# Substitutions in a minibinder directed at a Pseudoalteromonas DUF4105 protein

The target was a DUF4105 domain-containing protein from Pseudoalteromonas.

Target sequence: MLTSSQPTITFMVFAYIRISRATDSLGLPAIHPLYHRHASLVLRNNVTESWYAYGFGFSGFSAEPIPRKEKVFARELIVKKMPTTKVDKLFDTLNQSKAADYDIAKYNCVDHLIEGLKVVGKQSRLLNHYQYMNKGWYKHSMLRRKVL

Starting binder sequence: EDEDNEITLNFEVEEPGQYEGELLTFVNDELEPYRFTFTATAVGEGDDRRYVGTATLRVPQPRLR

The two are predicted to dock like this:
Amino acid sequence: MLTSSQPTITFMVFAYIRISRATDSLGLPAIHPLYHRHASLVLRNNVTESWYAYGFGFSGFSAEPIPRKEKVFARELIVKKMPTTKVDKLFDTLNQSKAADYDIAKYNCVDHLIEGLKVVGKQSRLLNHYQYMNKGWYKHSMLRRKVL
Amino acid sequence: EDEDNEITLNFEVEEPGQYEGELLTFVNDELEPYRFTFTATAVGEGDDRRYVGTATLRVPQPRLR
Repeated sequence: MLTSSQPTITFMVFAYIRISRATDSLGLPAIHPLYHRHASLVLRNNVTESWYAYGFGFSGFSAEPIPRKEKVFARELIVKKMPTTKVDKLFDTLNQSKAADYDIAKYNCVDHLIEGLKVVGKQSRLLNHYQYMNKGWYKHSMLRRKVL
Repeated sequence: EDEDNEITLNFEVEEPGQYEGELLTFVNDELEPYRFTFTATAVGEGDDRRYVGTATLRVPQPRLR
């Protein structure tokens, strides 16, 4: 049998959180939880190995530079192989929000990504963590030092 | 497919050593903590020396309800 299938294009899907200041490296966005422009959707094409980043802010939903590793506080791999049909549906949803919908307190980059991912049946524990903190429902330091 | 989500947390701290932490989430309106540990080690040299560590967690994909 000489039939070979071409690789089906799928994407890795991540949620990224970028730290706004190095001095806040302990994962505490408590001072400025409203800088949600740091939550980015990141995709990797599993065939071409190309990377893409997107975010929602006061200018709307748009492509962003790929976050440098030194500036990424956290990331979550949500899907290892999302098919293009679901990626298309995700982007159809994310593109419906307009710049005027952006509200730091009520509808920010974190809320926007949560809505889009939900439409394709996915959730992010990282985004849920920041959504709760951004809404003022609790404050939490992720890090404790363990002494020997 | 019931694959876990993979979360990577990157920390820069003032001292080397072992650290503990937890990520809090809410699933179905219930608090669900995920504990992690990491070791902070030196990177860089001289005045550029820093202490960094990475924690990786594998957590179940939250189910939509």

All structures and effects on binding described here were predicted by computation, not measured.

## 1. Binder positions 7, 8, 9 and 12

The first round introduced p.Ile7Ala/p.Thr8Asn/p.Leu9Phe/p.Glu12Gln into the binder's first strand. Ile7 had rested against target Glu76, Thr8 had paired backbones with target Arg75, and Leu9 had touched target Met142, while Glu12 had no consistent partner. The modelled interface deteriorated sharply, and the starting design remained the parent sequence. No reliable binding arrangement emerged, leaving the responsible substitution unknown.

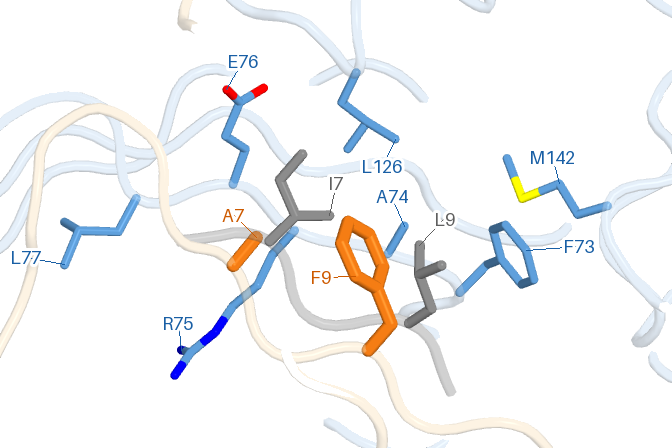
Binder p.Leu9Phe/p.Ile7Ala overlaid on the parent's pose near target Glu76 and Met142, with old side chains gray, new ones orange and target residues blue. Here and below, any dashes link polar atoms that lie close in one sampled model; the text follows the consensus of the predictions, so the two can differ.

## 2. Binder positions 6, 7, 32 and 34

In p.Glu6Gln/p.Ile7Leu/p.Glu32Arg/p.Tyr34Glu, Glu6 had paired backbones with target Leu77, and Ile7 had contacted target Glu76. On the third strand, Glu32 had formed a salt bridge, and Tyr34 a hydrogen bond, with target Arg125. The modelled interaction became much weaker, and the variant was discarded. It could not be placed with confidence, although reversing a charge beside Arg125 plausibly contributed.

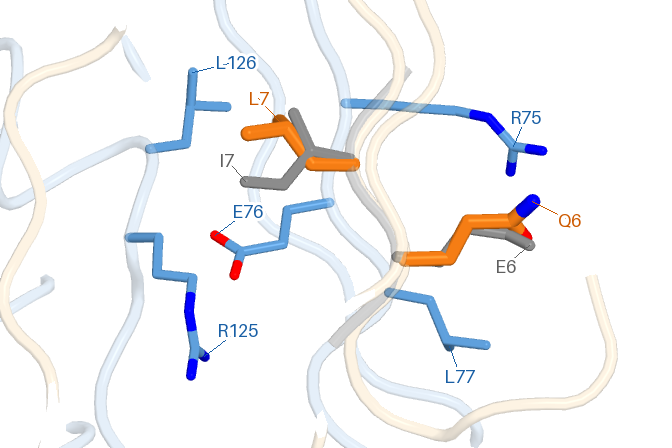
Binder p.Ile7Leu/p.Glu6Gln with target Glu76, Leu77 and Arg125.

## 3. Binder position 7

Next, p.Ile7Thr alone altered the side chain lying against target Glu76. It was predicted to destabilize the complex severely and was not retained. No dependable pose was found. Threonine preserves the β-branching that suits a strand, so isoleucine's greater size and hydrophobicity probably mattered.

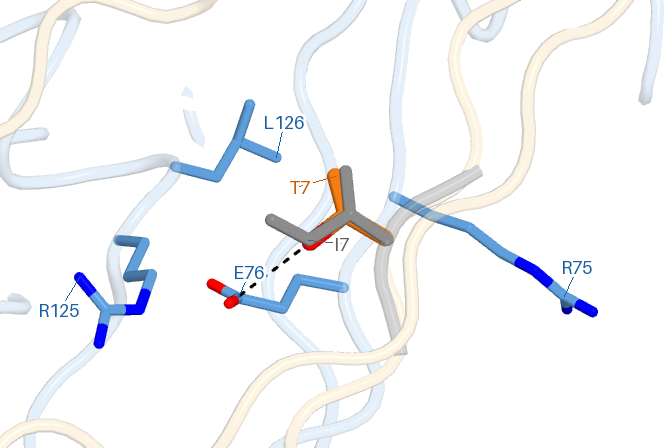
Binder p.Ile7Thr with target Arg75, Glu76, Arg125 and Leu126.

## 4. Binder positions 8, 23, 24 and 61

This round combined p.Thr8Val/p.Leu23Phe/p.Leu24Arg/p.Gln61Ala. Thr8 had paired with target Arg75, and Gln61 had hydrogen-bonded to the backbone of target Gln123. On the second strand, Leu23 had touched target His129 and Met142, while Leu24 had bonded through its backbone to target His129 and Tyr138 and leaned on Tyr138 and His140.

The modelled interface improved, and this variant became the parent sequence. Val8 kept its pairing and added packing against Arg75, while Phe23 lay against the target's helical Arg125, Leu126 and His129. Arg24 kept the backbone bonds and touched Tyr138 and Met142, whereas Ala61 only grazed Arg125. Elsewhere, binder Ile7 reached Arg125, and binder Glu22 lost a salt bridge to target Arg144. Fuller nonpolar packing may explain the gain, but no substitution could be credited individually.

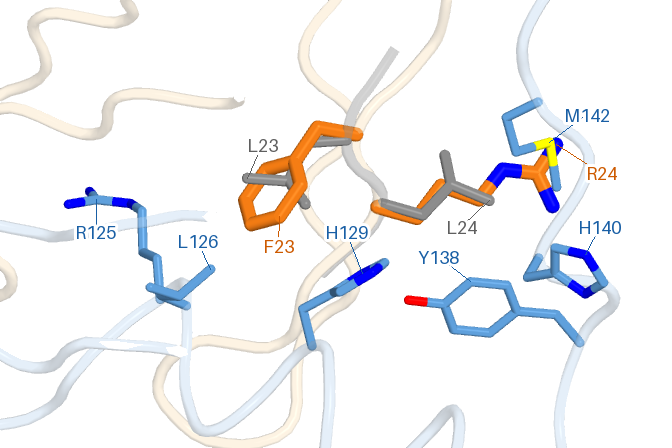
Binder p.Leu24Arg/p.Leu23Phe with target Arg125, Leu126, His129, Tyr138 and Met142.

## 5. Binder position 7

The substitution p.Ile7Asp replaced a residue that now touched both Glu76 and Arg125 of the target. The modelled interaction weakened greatly, and Ile7 was kept. The variant had no convincing pose. Repulsion from Glu76 was possible, but neutral threonine had also fared badly, making lost hydrophobic packing the likelier shared cause.

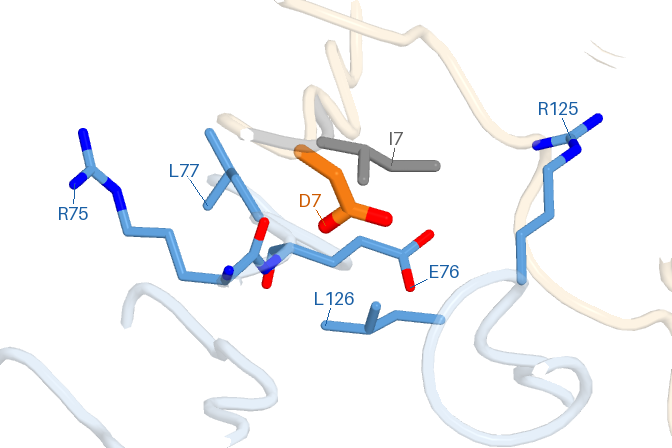
Binder p.Ile7Asp overlaid on the parent's pose near target Glu76 and Arg125.

## 6. Binder position 34

With p.Tyr34Phe, the binder gave up the hydroxyl of a residue that had both packed against and hydrogen-bonded to target Arg125. This was predicted to destabilize the complex, and the parent sequence stood. Phe34 preserved the packing but not the bond, suggesting that the hydroxyl helped hold the arginine.

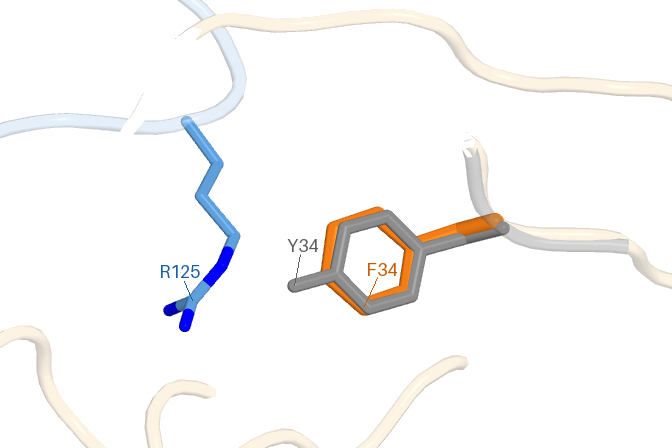
Binder p.Tyr34Phe beside target Arg125.

## 7. Binder positions 5, 23, 24 and 60

Before p.Asn5Gln/p.Phe23Leu/p.Arg24Asn/p.Pro60Arg, Asn5 had contacted target Ile78, and the backbone of Pro60 had bonded to target Arg125. Phe23 had covered the target helix, with Arg24 against target Tyr138 and Met142. The modelled interface deteriorated markedly, so the set was dropped. Its placement was uncertain, though a smaller residue 23 and a positive charge near Arg125 were both possible liabilities.

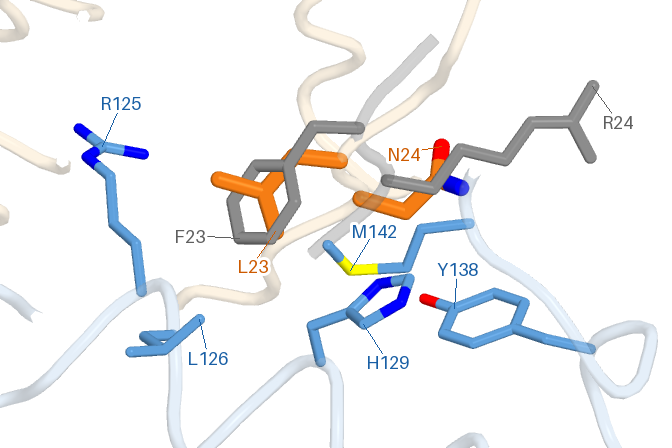
Binder p.Arg24Asn/p.Phe23Leu with target Arg125, His129, Tyr138 and Met142.

## 8. Binder positions 8, 19, 23 and 64

The next set was p.Val8Leu/p.Tyr19Gln/p.Phe23Tyr/p.Leu64Asp. On the target, Val8 had touched Arg75, Tyr19 had touched Leu143 and Arg145, Phe23 had lain against the helix, and Leu64 had met Gly121 and Gln123. A far weaker modelled interaction resulted, and nothing was carried forward. Without a trustworthy pose, the effects of the individual substitutions could not be separated.

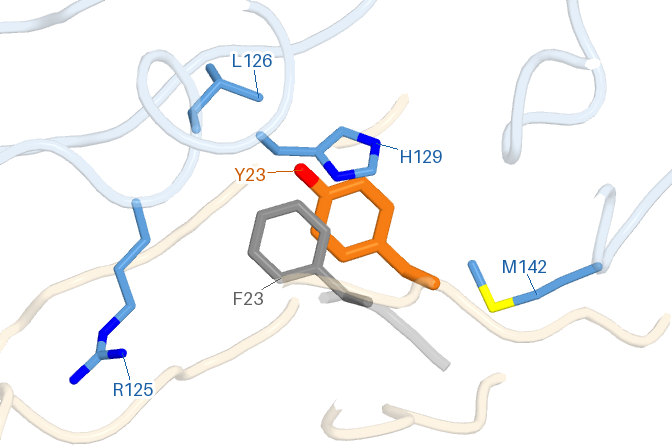
Binder p.Phe23Tyr with target Arg125, Leu126, His129 and Met142.

## 9. Binder position 10

The single substitution p.Asn10Ala shortened a first-strand residue that had hydrogen-bonded to the backbone of target Val72 and paired with target Phe73. It was predicted to destabilize the complex strongly and was rejected. Ala10 still paired with Phe73 and now packed against it, but the Val72 bond disappeared, as did one from binder Asn28 to target Gln123. The asparagine amide probably secured this end of the paired strands.

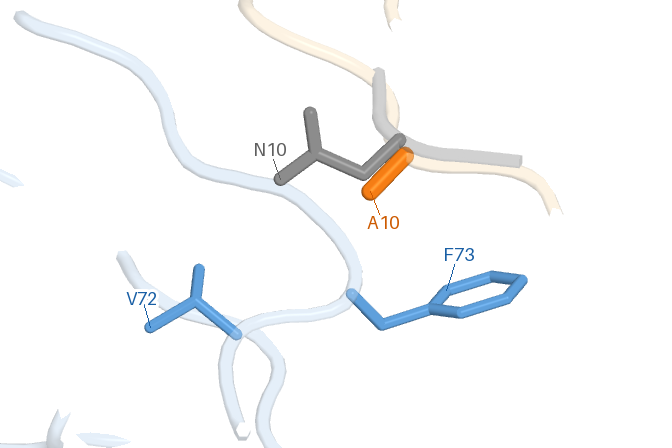
Binder p.Asn10Ala with target Val72 and Phe73.

## 10. Binder positions 20, 22, 25 and 26

The second strand received p.Glu20Ala/p.Glu22Phe/p.Thr25Arg/p.Phe26Tyr. Glu20 and Glu22 had paired backbones with target Arg144 and Met142, respectively. Thr25 had bonded to and packed against target Arg125 and His129, and Phe26 had rested on target Tyr132. The modelled interface became far poorer, leaving the parent sequence unchanged. No reliable pose was obtained, but a long cation replacing the compact Thr25 may have crowded or repelled Arg125.

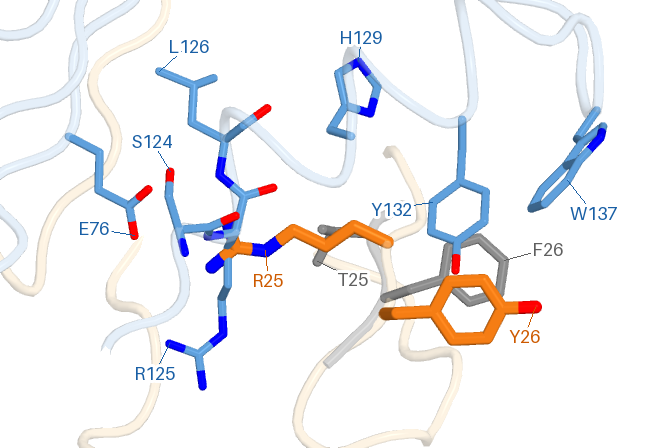
Binder p.Thr25Arg/p.Phe26Tyr overlaid on the parent's pose near target Arg125, His129 and Tyr132.

## 11. Binder position 20

In p.Glu20Asp, the original residue had paired with target Arg144 and touched target Lys146. The modelled interaction was essentially unchanged, and Glu20 was retained. Asp20 made the same contacts, presumably because backbone pairing depends little on side-chain length and the negative charge was conserved.

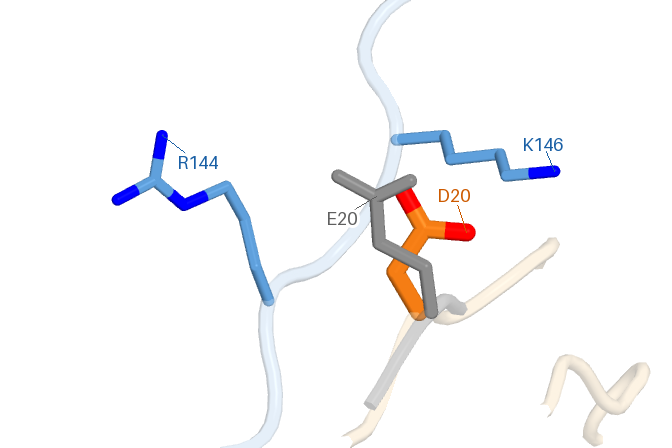
Binder p.Glu20Asp with target Arg144 and Lys146.

## 12. Binder positions 19, 34, 61 and 64

This round tested p.Tyr19Phe/p.Tyr34Phe/p.Ala61Gly/p.Leu64Ala. On the target, Tyr19 had contacted Leu143 and Arg145, Tyr34 had bonded to Arg125, Ala61 had brushed Arg125, and Leu64 had touched Gly121 and Gln123. The modelled interface deteriorated greatly, and the variant was set aside.

Phe19 kept only Arg145, and Phe34 and Ala64 had no lasting partners, although the Gly61 backbone bonded to Arg125. The decline exceeded that from p.Tyr34Phe alone, implying a further cost among the other substitutions.

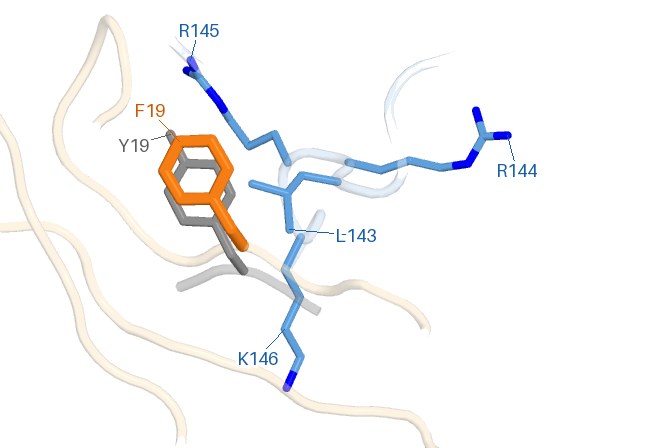
Binder p.Tyr19Phe with target Leu143, Arg144, Arg145 and Lys146.

## 13. Binder positions 6, 20, 22 and 26

The set p.Glu6Asp/p.Glu20Arg/p.Glu22Met/p.Phe26Gln altered the glutamates paired with target Leu77, Arg144 and Met142, together with the ring resting on target Tyr132. It was predicted to destabilize the complex heavily and was not adopted. The binder could not be positioned reliably. Losing acidic residues beside the target's basic Arg144–Lys146 stretch may have contributed, as may losing the aromatic contact.

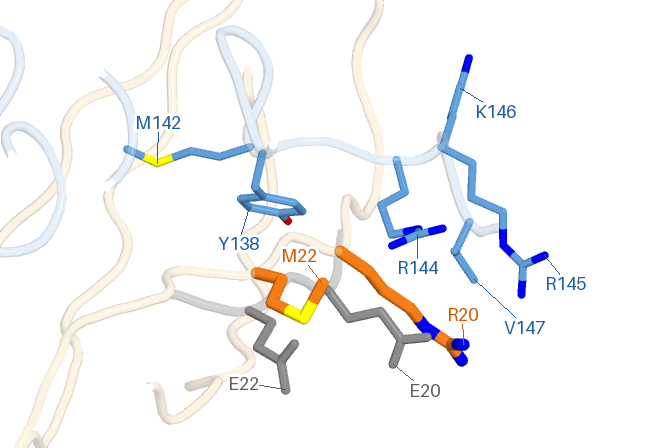
Binder p.Glu20Arg/p.Glu22Met with target Met142, Arg144, Arg145 and Lys146.

## 14. Binder position 19

Here p.Tyr19Gln was made alone, replacing the second-strand ring that had lain against target Leu143 and Arg145. The modelled interaction became stronger, and the variant became the parent sequence.

Gln19 had no persistent target contact, and binder residues 15, 16 and 18 lost contacts with target Arg145 and Lys146. However, binder Phe11 and Phe23 now reached target Met142, and binder Phe26 reached target Tyr138. Removing the peripheral ring may have let the central aromatic residues settle more closely. The decline in round 8 therefore probably arose from the accompanying substitutions.

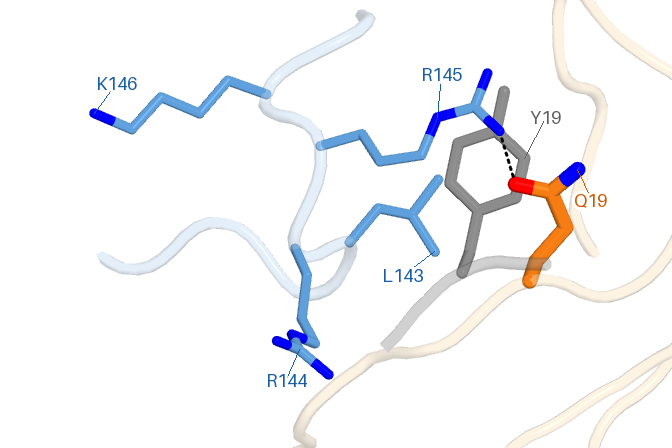
Binder p.Tyr19Gln with target Leu143, Arg144, Arg145 and Lys146.

## 15. Binder position 62

The substitution p.Pro62Arg changed a loop residue that had nestled against target Gln123 and Arg125. The modelled interaction became considerably weaker, so Pro62 stayed. Arg62 made only glancing contact with either partner. A compact, rigid ring probably suited this site better than a flexible side chain sharing the charge of Arg125.

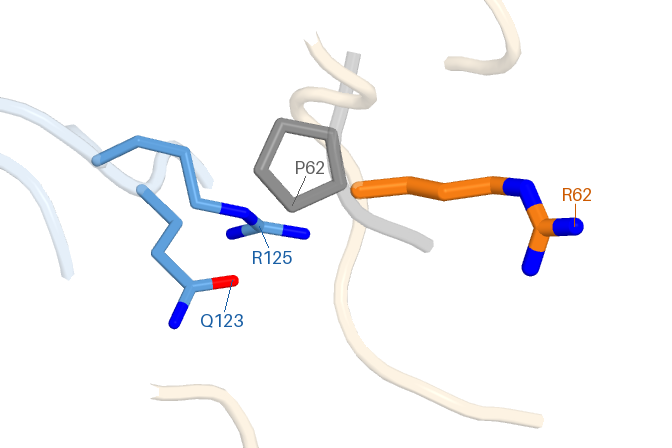
Binder p.Pro62Arg with target Gln123 and Arg125.

## 16. Binder positions 11, 34, 38 and 64

Before p.Phe11Ile/p.Tyr34Lys/p.Phe38Met/p.Leu64Tyr, Phe11 and Phe38 had both touched target Leu143, with Phe11 also reaching target Met142. Tyr34 had bonded to target Arg125, and Leu64 had contacted target Gly121. The modelled interface deteriorated severely, and the parent sequence was kept. No credible pose remained. Reduced aromatic cover of Leu143 and a lysine beside Arg125 were plausible but unproven causes.

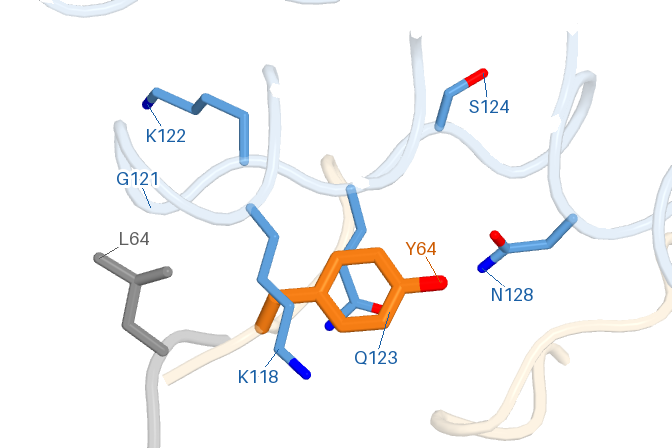
Binder p.Leu64Tyr overlaid on the parent's pose near target Gly121, Lys122 and Gln123.

## 17. Binder positions 5, 19, 28 and 57

In p.Asn5Tyr/p.Gln19Trp/p.Asn28Asp/p.Leu57Ile, Asn5 had touched target Ile78 and Asn28 had hydrogen-bonded to target Gln123, while Gln19 and Leu57 lacked stable partners. The combination was predicted to destabilize the complex substantially and was discarded.

Tyr5 spread across target Leu77–Lys80 and Trp19 across target Leu143–Arg145. Asp28 still bonded to Gln123, and Ile57 remained without a partner. However, binder Phe11 and Phe23 lost their packing on target Met142, and binder Glu22 lost its pairing with it. Peripheral contacts may thus have come at the expense of central ones.

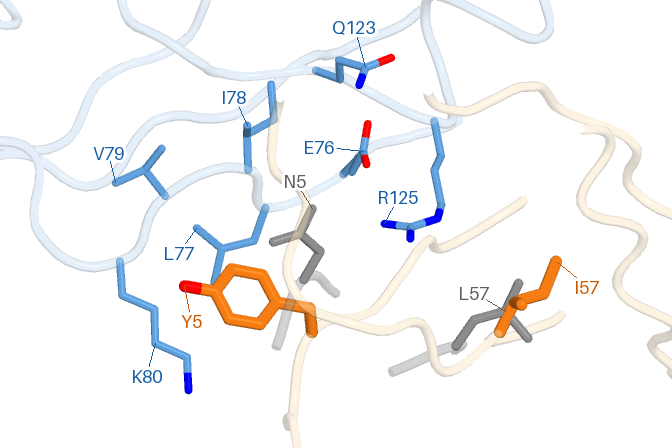
Binder p.Asn5Tyr/p.Leu57Ile with target Leu77, Ile78, Val79, Lys80 and Arg125.

## 18. Binder positions 9, 19, 28 and 34

This round introduced p.Leu9Ile/p.Gln19Tyr/p.Asn28Asp/p.Tyr34Leu. Leu9 had lightly touched target Phe73, Ala74, Leu126 and Met142, and Gln19 had no regular partner. Asn28 and Tyr34 had bonded to target Gln123 and Arg125, respectively. The modelled interaction weakened, and the variant was not kept.

Ile9 packed against Phe73 and Ala74, Tyr19 returned to target Arg145, and Asp28 still bonded to Gln123. Leu34 touched Arg125 without a hydrogen bond, while binder Ile7 and Phe23 lost Arg125 and binder Phe11 lost Met142. The result agreed with the separate tests of positions 19 and 34, though it isolated neither.

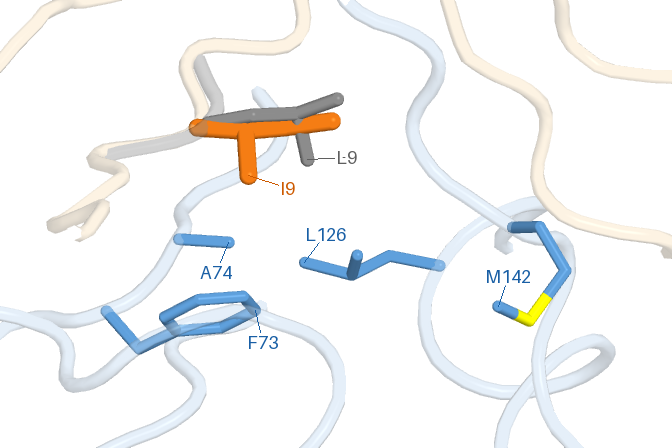
Binder p.Leu9Ile with target Phe73, Ala74, Leu126 and Met142.

## The resulting design and the preferences of the target

The best design came from round 14 and carried p.Thr8Val/p.Tyr19Gln/p.Leu23Phe/p.Leu24Arg/p.Gln61Ala. Its modelled interface was confidently predicted and greatly improved over the start.

Final binder sequence: EDEDNEIVLNFEVEEPGQQEGEFRTFVNDELEPYRFTFTATAVGEGDDRRYVGTATLRVPAPRLR

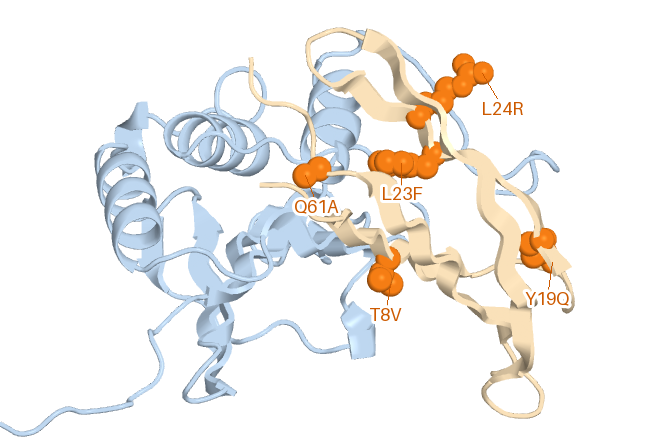
The final complex, with the target pale blue, the binder pale orange and side chains differing from the start as orange spheres.

The predictions favored a binder that paired backbones with two target segments: binder residues 6, 8 and 10 with Leu77, Arg75 and Phe73, and binder residues 20 and 22 with Arg144 and Met142. Single substitutions supported the hydrophobic isoleucine at position 7 and the hydrogen-bonding asparagine at 10, whereas either acidic residue served at 20.

Target Arg125 was best surrounded by a hydroxyl-bearing ring at binder position 34 and a compact proline at 62, with Glu32 supplying a counter-charge. Binder phenylalanines 11, 23, 26, 36 and 38 covered the target surface formed by Leu126, His129, Tyr132, Tyr138, Met142 and Leu143, although none was tested alone. At binder position 19, glutamine was preferred to tyrosine.

The predictions argued against polar residues at binder position 7, loss of the hydrogen bonds at 10 and 34, and a new positive charge beside target Arg125. Less certainly, they disfavored large peripheral rings that added contacts while loosening the packing around target Met142.